# Shaping a nanobody against a Bacillales response regulator

The target is a response regulator transcription factor from Bacillales, possibly a single domain of it.

Target sequence: MKILLVEDHEDVNTMLTELFEQAGYQVTSVMDGVEGYRAFRRNEFDIVLLDIMLPYKSGDELLKEIRAISDVPIVMISAKDLVSTKIDLLRLGSDGSCG

Starting nanobody, numbered sequentially along the chain: EVQLVESGGGLVQAGGSLRLSCAASGFNFRILIATWYRQAPGKEREWVAAIISGGGTTYADSVKGRFTISRDNSKNTVYLQMNSLKPEDTAVYYCNVLIQDSSGRLAPYWGQGTQVTVSS

Predicted complex (target, then binder):
Amino acid sequence: MKILLVEDHEDVNTMLTELFEQAGYQVTSVMDGVEGYRAFRRNEFDIVLLDIMLPYKSGDELLKEIRAISDVPIVMISAKDLVSTKIDLLRLGSDGSCG
Amino acid sequence: EVQLVESGGGLVQAGGSLRLSCAASGFNFRILIATWYRQAPGKEREWVAAIISGGGTTYADSVKGRFTISRDNSKNTVYLQMNSLKPEDTAVYYCNVLIQDSSGRLAPYWGQGTQVTVSS
Repeated sequence: MKILLVEDHEDVNTMLTELFEQAGYQVTSVMDGVEGYRAFRRNEFDIVLLDIMLPYKSGDELLKEIRAISDVPIVMISAKDLVSTKIDLLRLGSDGSCG
Repeated sequence: EVQLVESGGGLVQAGGSLRLSCAASGFNFRILIATWYRQAPGKEREWVAAIISGGGTTYADSVKGRFTISRDNSKNTVYLQMNSLKPEDTAVYYCNVLIQDSSGRLAPYWGQGTQVTVSS
């Protein structure tokens, strides 16, 4: 499964990328919302992870742009959203059925 | 300010067990992701295990089935139960946490490390 990760803090981006790669995802990470939208337009993703606190284009603005062209699952990176998501990202990645 | 205190390391015989703790304290904060890393002398830091705020866990292949990561939300503490220890598990173990502050900003924090030594 493929993740688009949009997170501008380098250390946080690395930490999240490592986590999801270890869980079995293919991760494409970008550092801002403009590049996030461009990456989304160029490739197909199964899930999008967005930081709310992005420079130049807020996570809310990027969410609206993506939602205008796709119904892909979008998860805002927060303690509340990670707990309340209907998709357990770590269990899906560890299923081992992706070939 | 956020403080992380790791404990539970020590010297243990191969086949033995240890339980590491990482206690987080500070103002009102919530741990989104907690990760254990380890670093053996002369080697690069290795990702070991992680737990997210919803309870989901994942493990490096080298420790799967032997190590269990868990958390106690009431104490803001993350644990690593290490069973069936092998000499190659010898390393300094580091706790890394991703915290979201009241403004919604994400920030990572590292502990100082705790030494684990497994003798044959």

All structures and outcomes here come from computation rather than laboratory measurement.

## The three CDR loops

What happens when the binder takes L32I in CDR1, with S53D and G54L in CDR2? Predicted affinity falls. Binder Leu32 originally rests against target Ser78, Ala79 and Leu82, while Ser53 and Gly54 graze target Val83. A charge beside this nonpolar patch may be unwelcome, but the variant cannot be placed reliably, so the cause stays open.

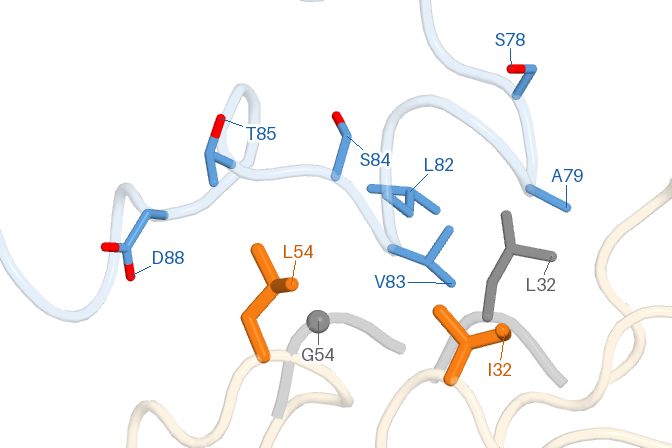
L32I and G54L near target Ala79, Leu82 and Val83, with old side chains gray, new ones orange and target residues blue. Here and below, any dashes link polar atoms that lie close in one sampled model; a bond that most other predictions lack is treated as absent in the text.

How do G56A and T58H in CDR2 fare alongside P108A in CDR3? The modelled interaction gets much weaker. In the parent sequence, Thr58 leans on target Leu90, Gly56 skims it, and Pro108 brushes target Asp11 and Val12. Histidine might fit poorly beside Leu90, though no dependable pose emerges to check this.

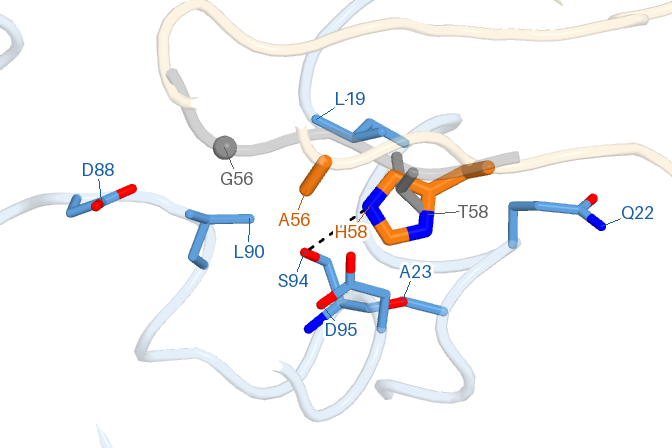
T58H and G56A near target Gln22, Asp88 and Leu90.

What about one mutation per loop, I33F, T57V and G104E? Predicted affinity stays about level, and the parent sequence is kept. Binder Ile33 contacts target Met15 and Leu19, whereas phenylalanine reaches Leu16, Leu19, Phe20 and Leu82, apparently trading one hydrophobic fit for another. Binder positions 57 and 104 remain peripheral, and extra packing by Ala50, Ser53 and Leu98 brings no net gain.

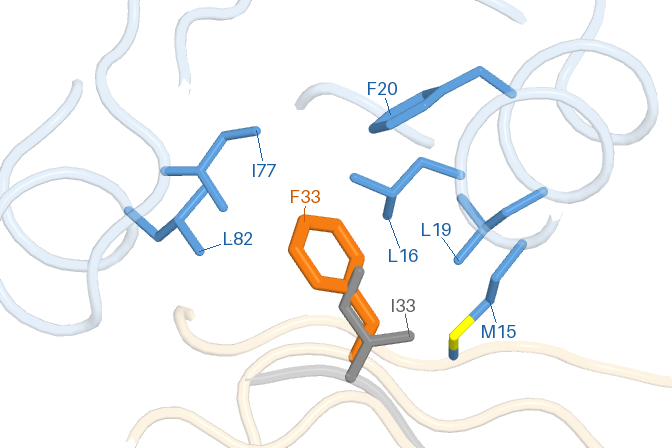
I33F among target Met15, Leu16, Leu19 and Phe20.

Where do L32S, A50H and G104L lead? By the model, this design is far less likely to bind, and its placement is uncertain. Serine lacks the nonpolar bulk that binder Leu32 offers target Ala79 and Leu82. Histidine may also crowd target Leu19, which CDR2's small Ala50 only grazes.

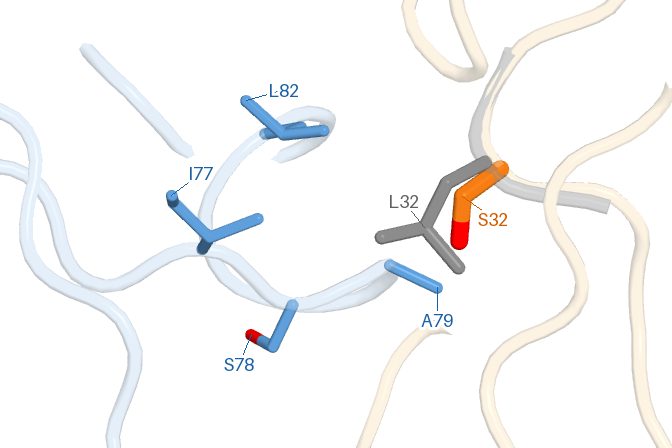
L32S overlaid on the parent pose, beside target Ser78, Ala79 and Leu82.

What follows from T35G in CDR1, with G104S and P108V in CDR3? The modelled interaction is essentially unchanged, so none is retained. Binder Val108 now lies against target Asp11, Val12 and Met15, and Ser104 against target Met53. These gains may be offset by losing binder Tyr37's hydrogen bond to target Glu18 and Thr35's faint contact with Met15.

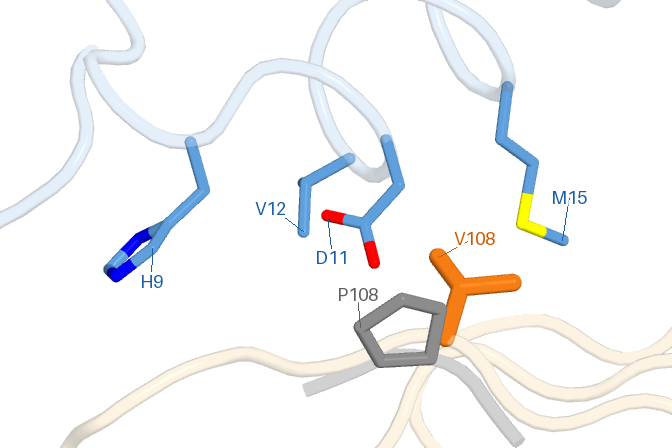
P108V beside target Asp11, Val12 and Met15.

How does the binder respond to L32I, T35I and L98R? Predicted affinity drops sharply, with no trustworthy pose. CDR3's Leu98 normally sits on the target's helical Val12 and Met15. Burying arginine's charge there is plausibly costly, although the two new isoleucines could contribute.

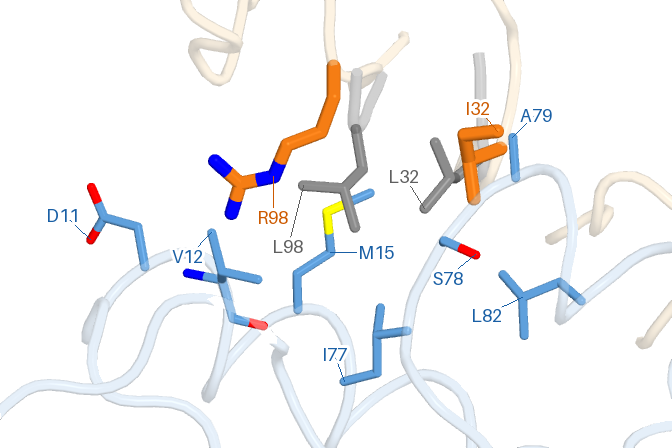
L32I and L98R overlaid on the parent pose, near target Val12, Met15 and Leu82.

And if the mutations are I33P, A50V and R105K? The modelled interface deteriorates badly, leaving the binder's position unresolved. Proline removes the side chain that binder Ile33 lays on target Met15 and Leu19, and may distort the backbone. Binder Arg105 has no consistent target partner to lose, making it a less obvious suspect.

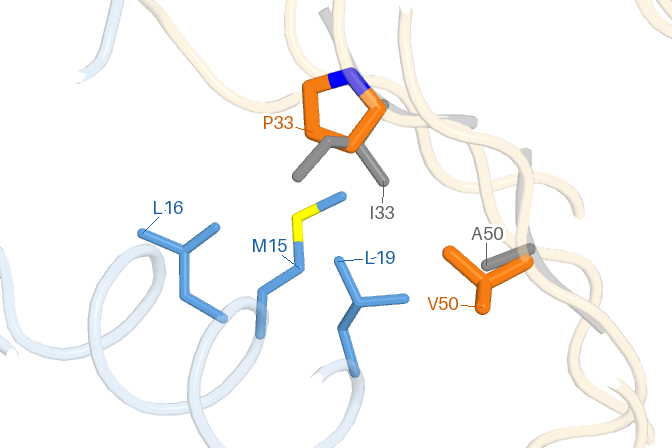
I33P and A50V overlaid on the parent pose, near target Met15 and Leu19.

## CDR2 and CDR3

What do S53I and G56A in CDR2 do together with A107R in CDR3? Predicted affinity rises, and all three enter the parent sequence. Where serine only brushes target Ala79, Leu82 and Val83, binder Ile53 nestles against them, and Ala56 firms up glycine's slight contact with target Leu90. Position 107 makes no lasting contact before or after. Added nonpolar packing is the likely explanation, though this step isolates no single mutation.

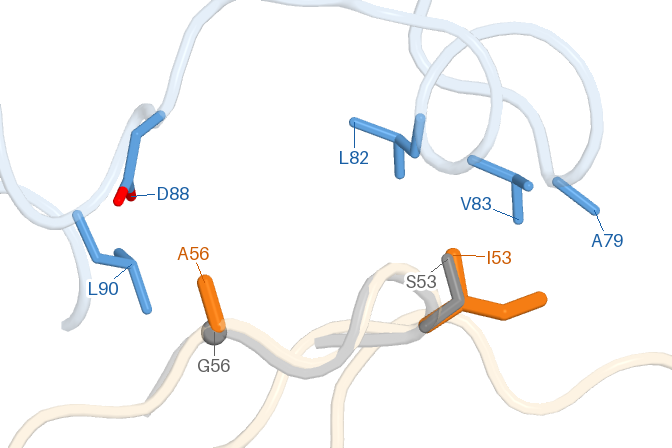
S53I and G56A with target Ala79, Leu82, Val83 and Leu90.

From this new parent sequence, what comes of A56Q, L106V and P108Y? Binding becomes much less likely, by the model. Glutamine puts a polar group where binder Ala56 meets target Leu90, and valine shortens Leu106, which spans target Val12 and Ile77. Tyrosine adds bulk near that same Val12. Without a reliable pose, any of them could be responsible.

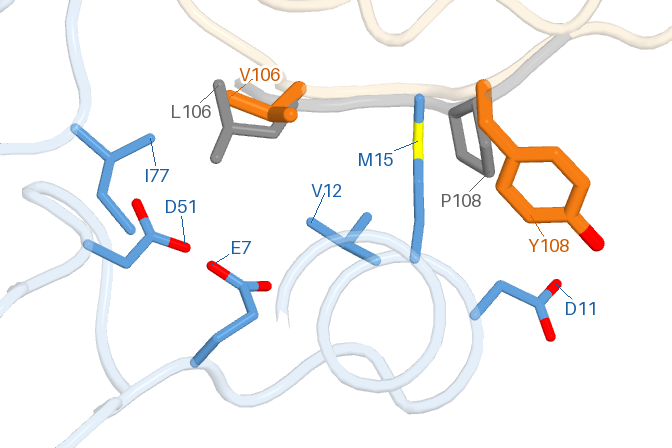
L106V and P108Y overlaid on the parent pose, near target Asp11, Val12 and Ile77.

How do two aromatic mutations, T58F and L98F, combine with P108A? The modelled interaction weakens greatly, and no clear arrangement emerges. Binder Thr58 already touches target Leu90, and Leu98 fits against target Val12, Met15 and Leu16. Rigid rings may be too large for these sites despite being hydrophobic.

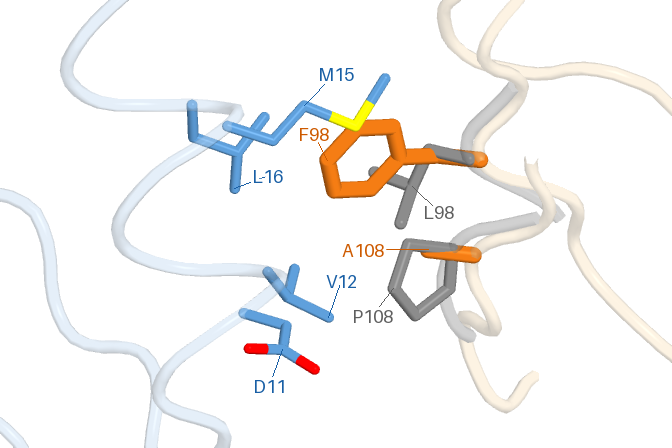
L98F and P108A overlaid on the parent pose, beside target Val12, Met15 and Leu16.

## CDR1 and CDR3

What if L98F comes with L32V and R105Y instead? Predicted affinity falls steeply. The binder adopts a different pose: Val32 meets target Val75 rather than the Ile77 to Leu82 stretch, Phe98 moves to target Leu19 and Phe20, and Tyr105 finds target Lys80 and Asp81. These contacts evidently do not replace the original fit.

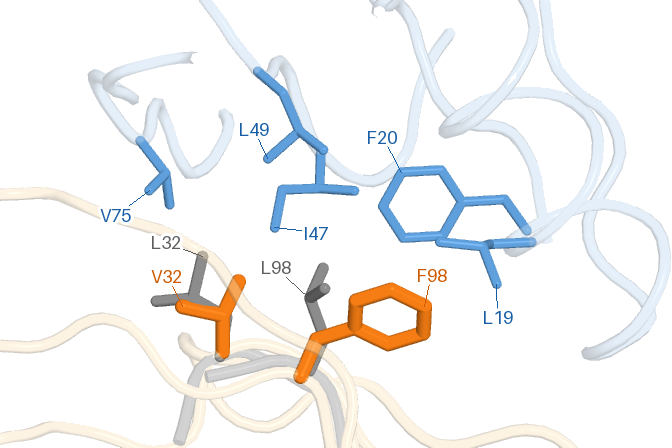
L32V and L98F near target Leu19, Phe20 and Val75, with the parent laid onto the variant's pose.

What is the effect of L32N, V97M and S103L? The modelled interface gets far worse. Polar Asn32 keeps only Ala79 of leucine's target partners, while binder Met97 and Leu103 find no stable contact. The pose shifts, pulling binder Ile33 off target Met15 and Leu19, and Arg30 off Ala79. New contacts, such as binder Trp110 on Met15, fail to compensate.

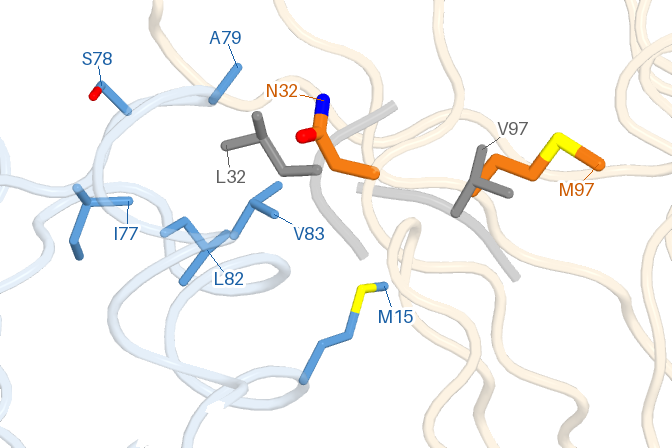
L32N and V97M with target Met15, Ala79 and Leu82.

How does a step with I33W, V97M and Q100M turn out? The model makes binding far less likely and offers no firm pose. Binder Gln100 lies against target Ser78 and hydrogen-bonds to the backbone of Ala79, a bond methionine is ill equipped to replace. Tryptophan may also exceed the space that accommodates phenylalanine at binder position 33.

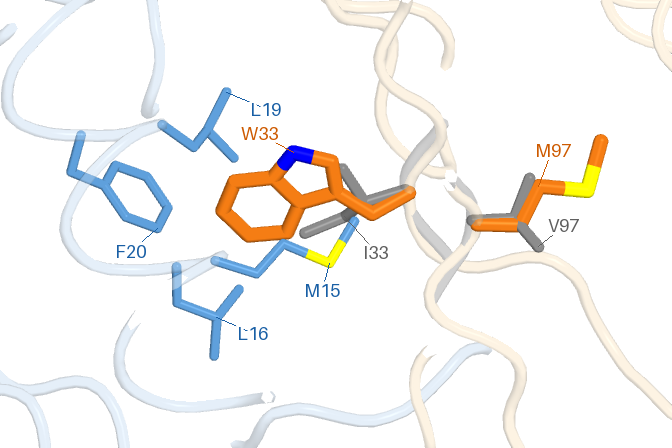
I33W and V97M overlaid on the parent pose, near target Met15, Leu19 and Phe20.

## Along CDR2

What happens with I53Y, T57M and T58Q, all in one loop? Predicted affinity declines. Binder Tyr53 keeps target Ala79 and Val83 but loses Leu82, and Gln58 leaves target Leu90 for Gln22 and Ala23. Binder Met57 stays marginal, and Arg30 comes off Ala79. Reduced coverage of the two target leucines may explain the decline.

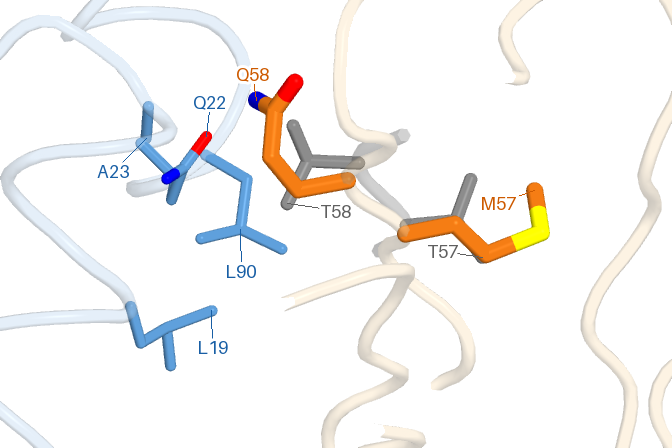
T58Q and T57M near target Gln22, Ala23 and Leu90.

## Across the binding face

Where do R30Q, I33L and L98Y take the design? The modelled interaction becomes much weaker, with no convincing placement. In the parent sequence, Arg30 rests on target Ala79, and Ile33 and Leu98 share target Met15. Tyrosine's ring and hydroxyl may disturb that nonpolar fit, consistent with the other variants that replace Leu98.

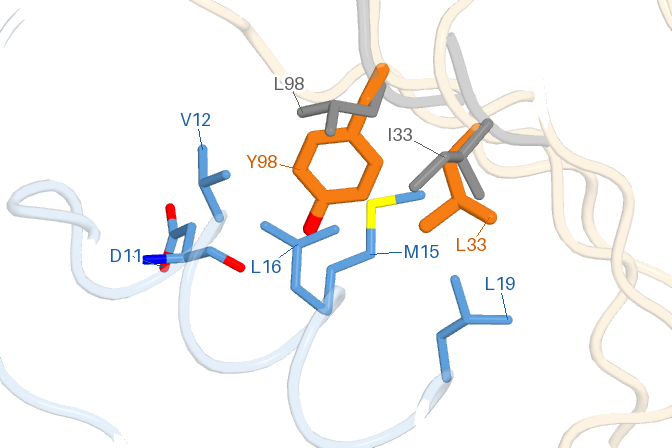
L98Y and I33L overlaid on the parent pose, beside target Val12, Met15 and Leu19.

What do three hydroxyl-bearing mutations, I52T, I53S and Q100Y, bring? A large fall in predicted affinity. In a shifted pose, binder Thr52, Ser53 and Tyr100 hydrogen-bond to target Asp88, Ser84 and the Ile77 backbone, respectively, and binder Arg105 forms salt bridges with target Asp8 and Asp51. However, both isoleucines' hydrophobic contacts disappear, and binder Leu32 leaves target Ser78 and Ala79. Polar bonds compete with water and probably cannot repay those losses.

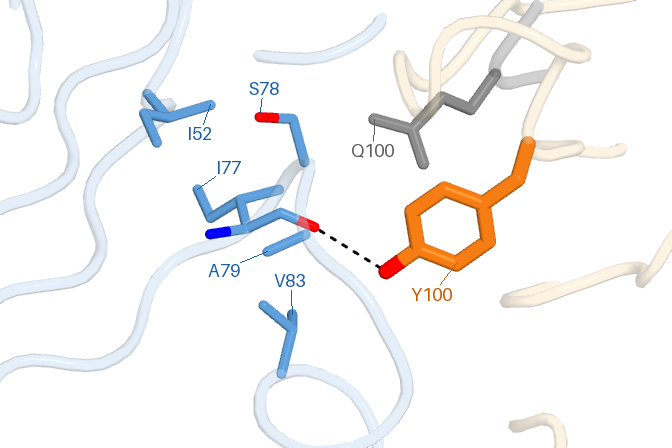
Q100Y beside target Ile77, Ser78 and Ala79.

How does CDR3 take N96S, L106E and P108R? The design is much less likely to bind, by the model, and its pose is undetermined. Binder Asn96 originally touches target Met15, Pro108 target Val12, and Leu106 both Val12 and Ile77. Charges may suit this nonpolar surface poorly, particularly glutamate with target Glu7 and Asp51 nearby.

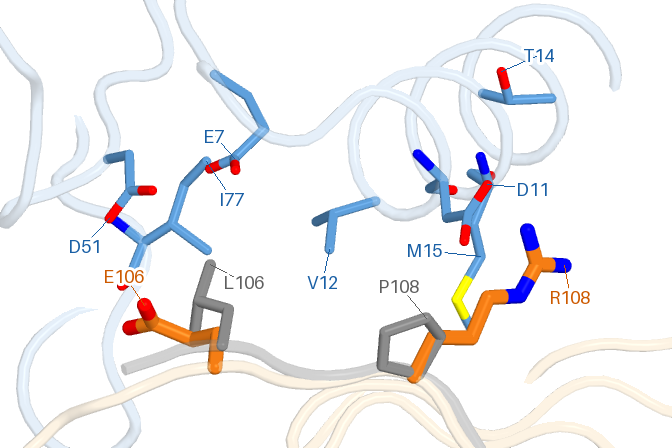
L106E and P108R overlaid on the parent pose, near target Glu7, Val12, Asp51 and Ile77.

What results from I33L, I52L and P108A? The modelled interface improves, and all three are kept. Binder Leu33 preserves contact with target Met15 and Leu19, Leu52 keeps target Leu90 but releases Leu19, and Ala108 meets target Asp11 instead of Val12. Framework Trp47 loses target Glu18. These contacts do not explain the gain. I33L and P108A also occur in much poorer variants, so a combination's outcome is no verdict on each member.

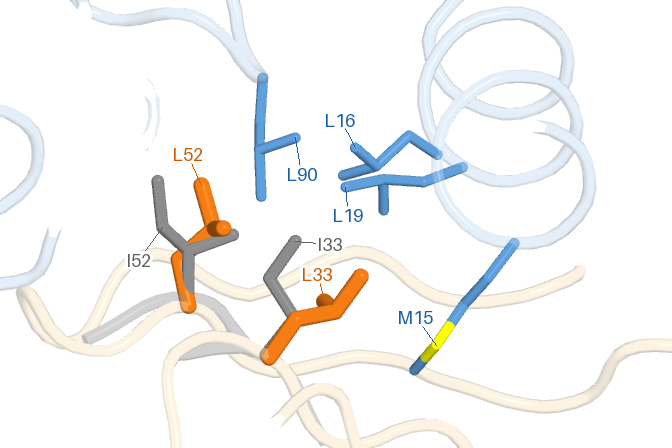
I33L and I52L with target Met15, Leu19 and Leu90.

## The whole interface

The best design overall carries I33L, I52L, S53I, G56A, A107R and P108A. Its interface is confidently modelled, and its predicted affinity is far above that of the start.

Final sequence: EVQLVESGGGLVQAGGSLRLSCAASGFNFRILLATWYRQAPGKEREWVAAILIGGATTYADSVKGRFTISRDNSKNTVYLQMNSLKPEDTAVYYCNVLIQDSSGRLRAYWGQGTQVTVSS

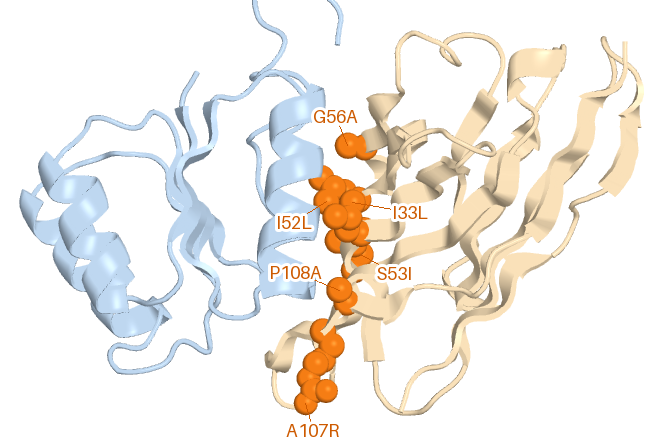
The final complex, with the target pale blue, the binder pale orange and side chains that differ from the start as orange spheres.

The predictions favor medium-sized aliphatic side chains on this target's nonpolar patches. Binder Leu33, Leu98 and Leu106 together cover the target helix bearing Val12, Met15, Leu16 and Leu19. Binder Leu32 and Ile53 cover the patch around target Ala79 and Leu82, while Leu52 and the smaller Ala56 and Thr58 gather on target Leu90. Two hydrogen bonds accompany this packing, from binder Tyr37 to target Glu18 and from binder Gln100 to the target's Ala79 backbone.

Since mutations always come in groups here, preferences at single positions are inferences. The predictions favor keeping binder Leu32, Leu98, Gln100 and Leu106, as well as Thr58, because every variant replacing one fares worse. Position 33 accepts isoleucine, leucine or phenylalanine, and position 108 accepts proline, valine or alanine. The predictions argue against charges or rings at 98, shorter or polar residues at 32 and 106, proline or tryptophan at 33, and trading CDR2's hydrophobic contacts for hydrogen bonds.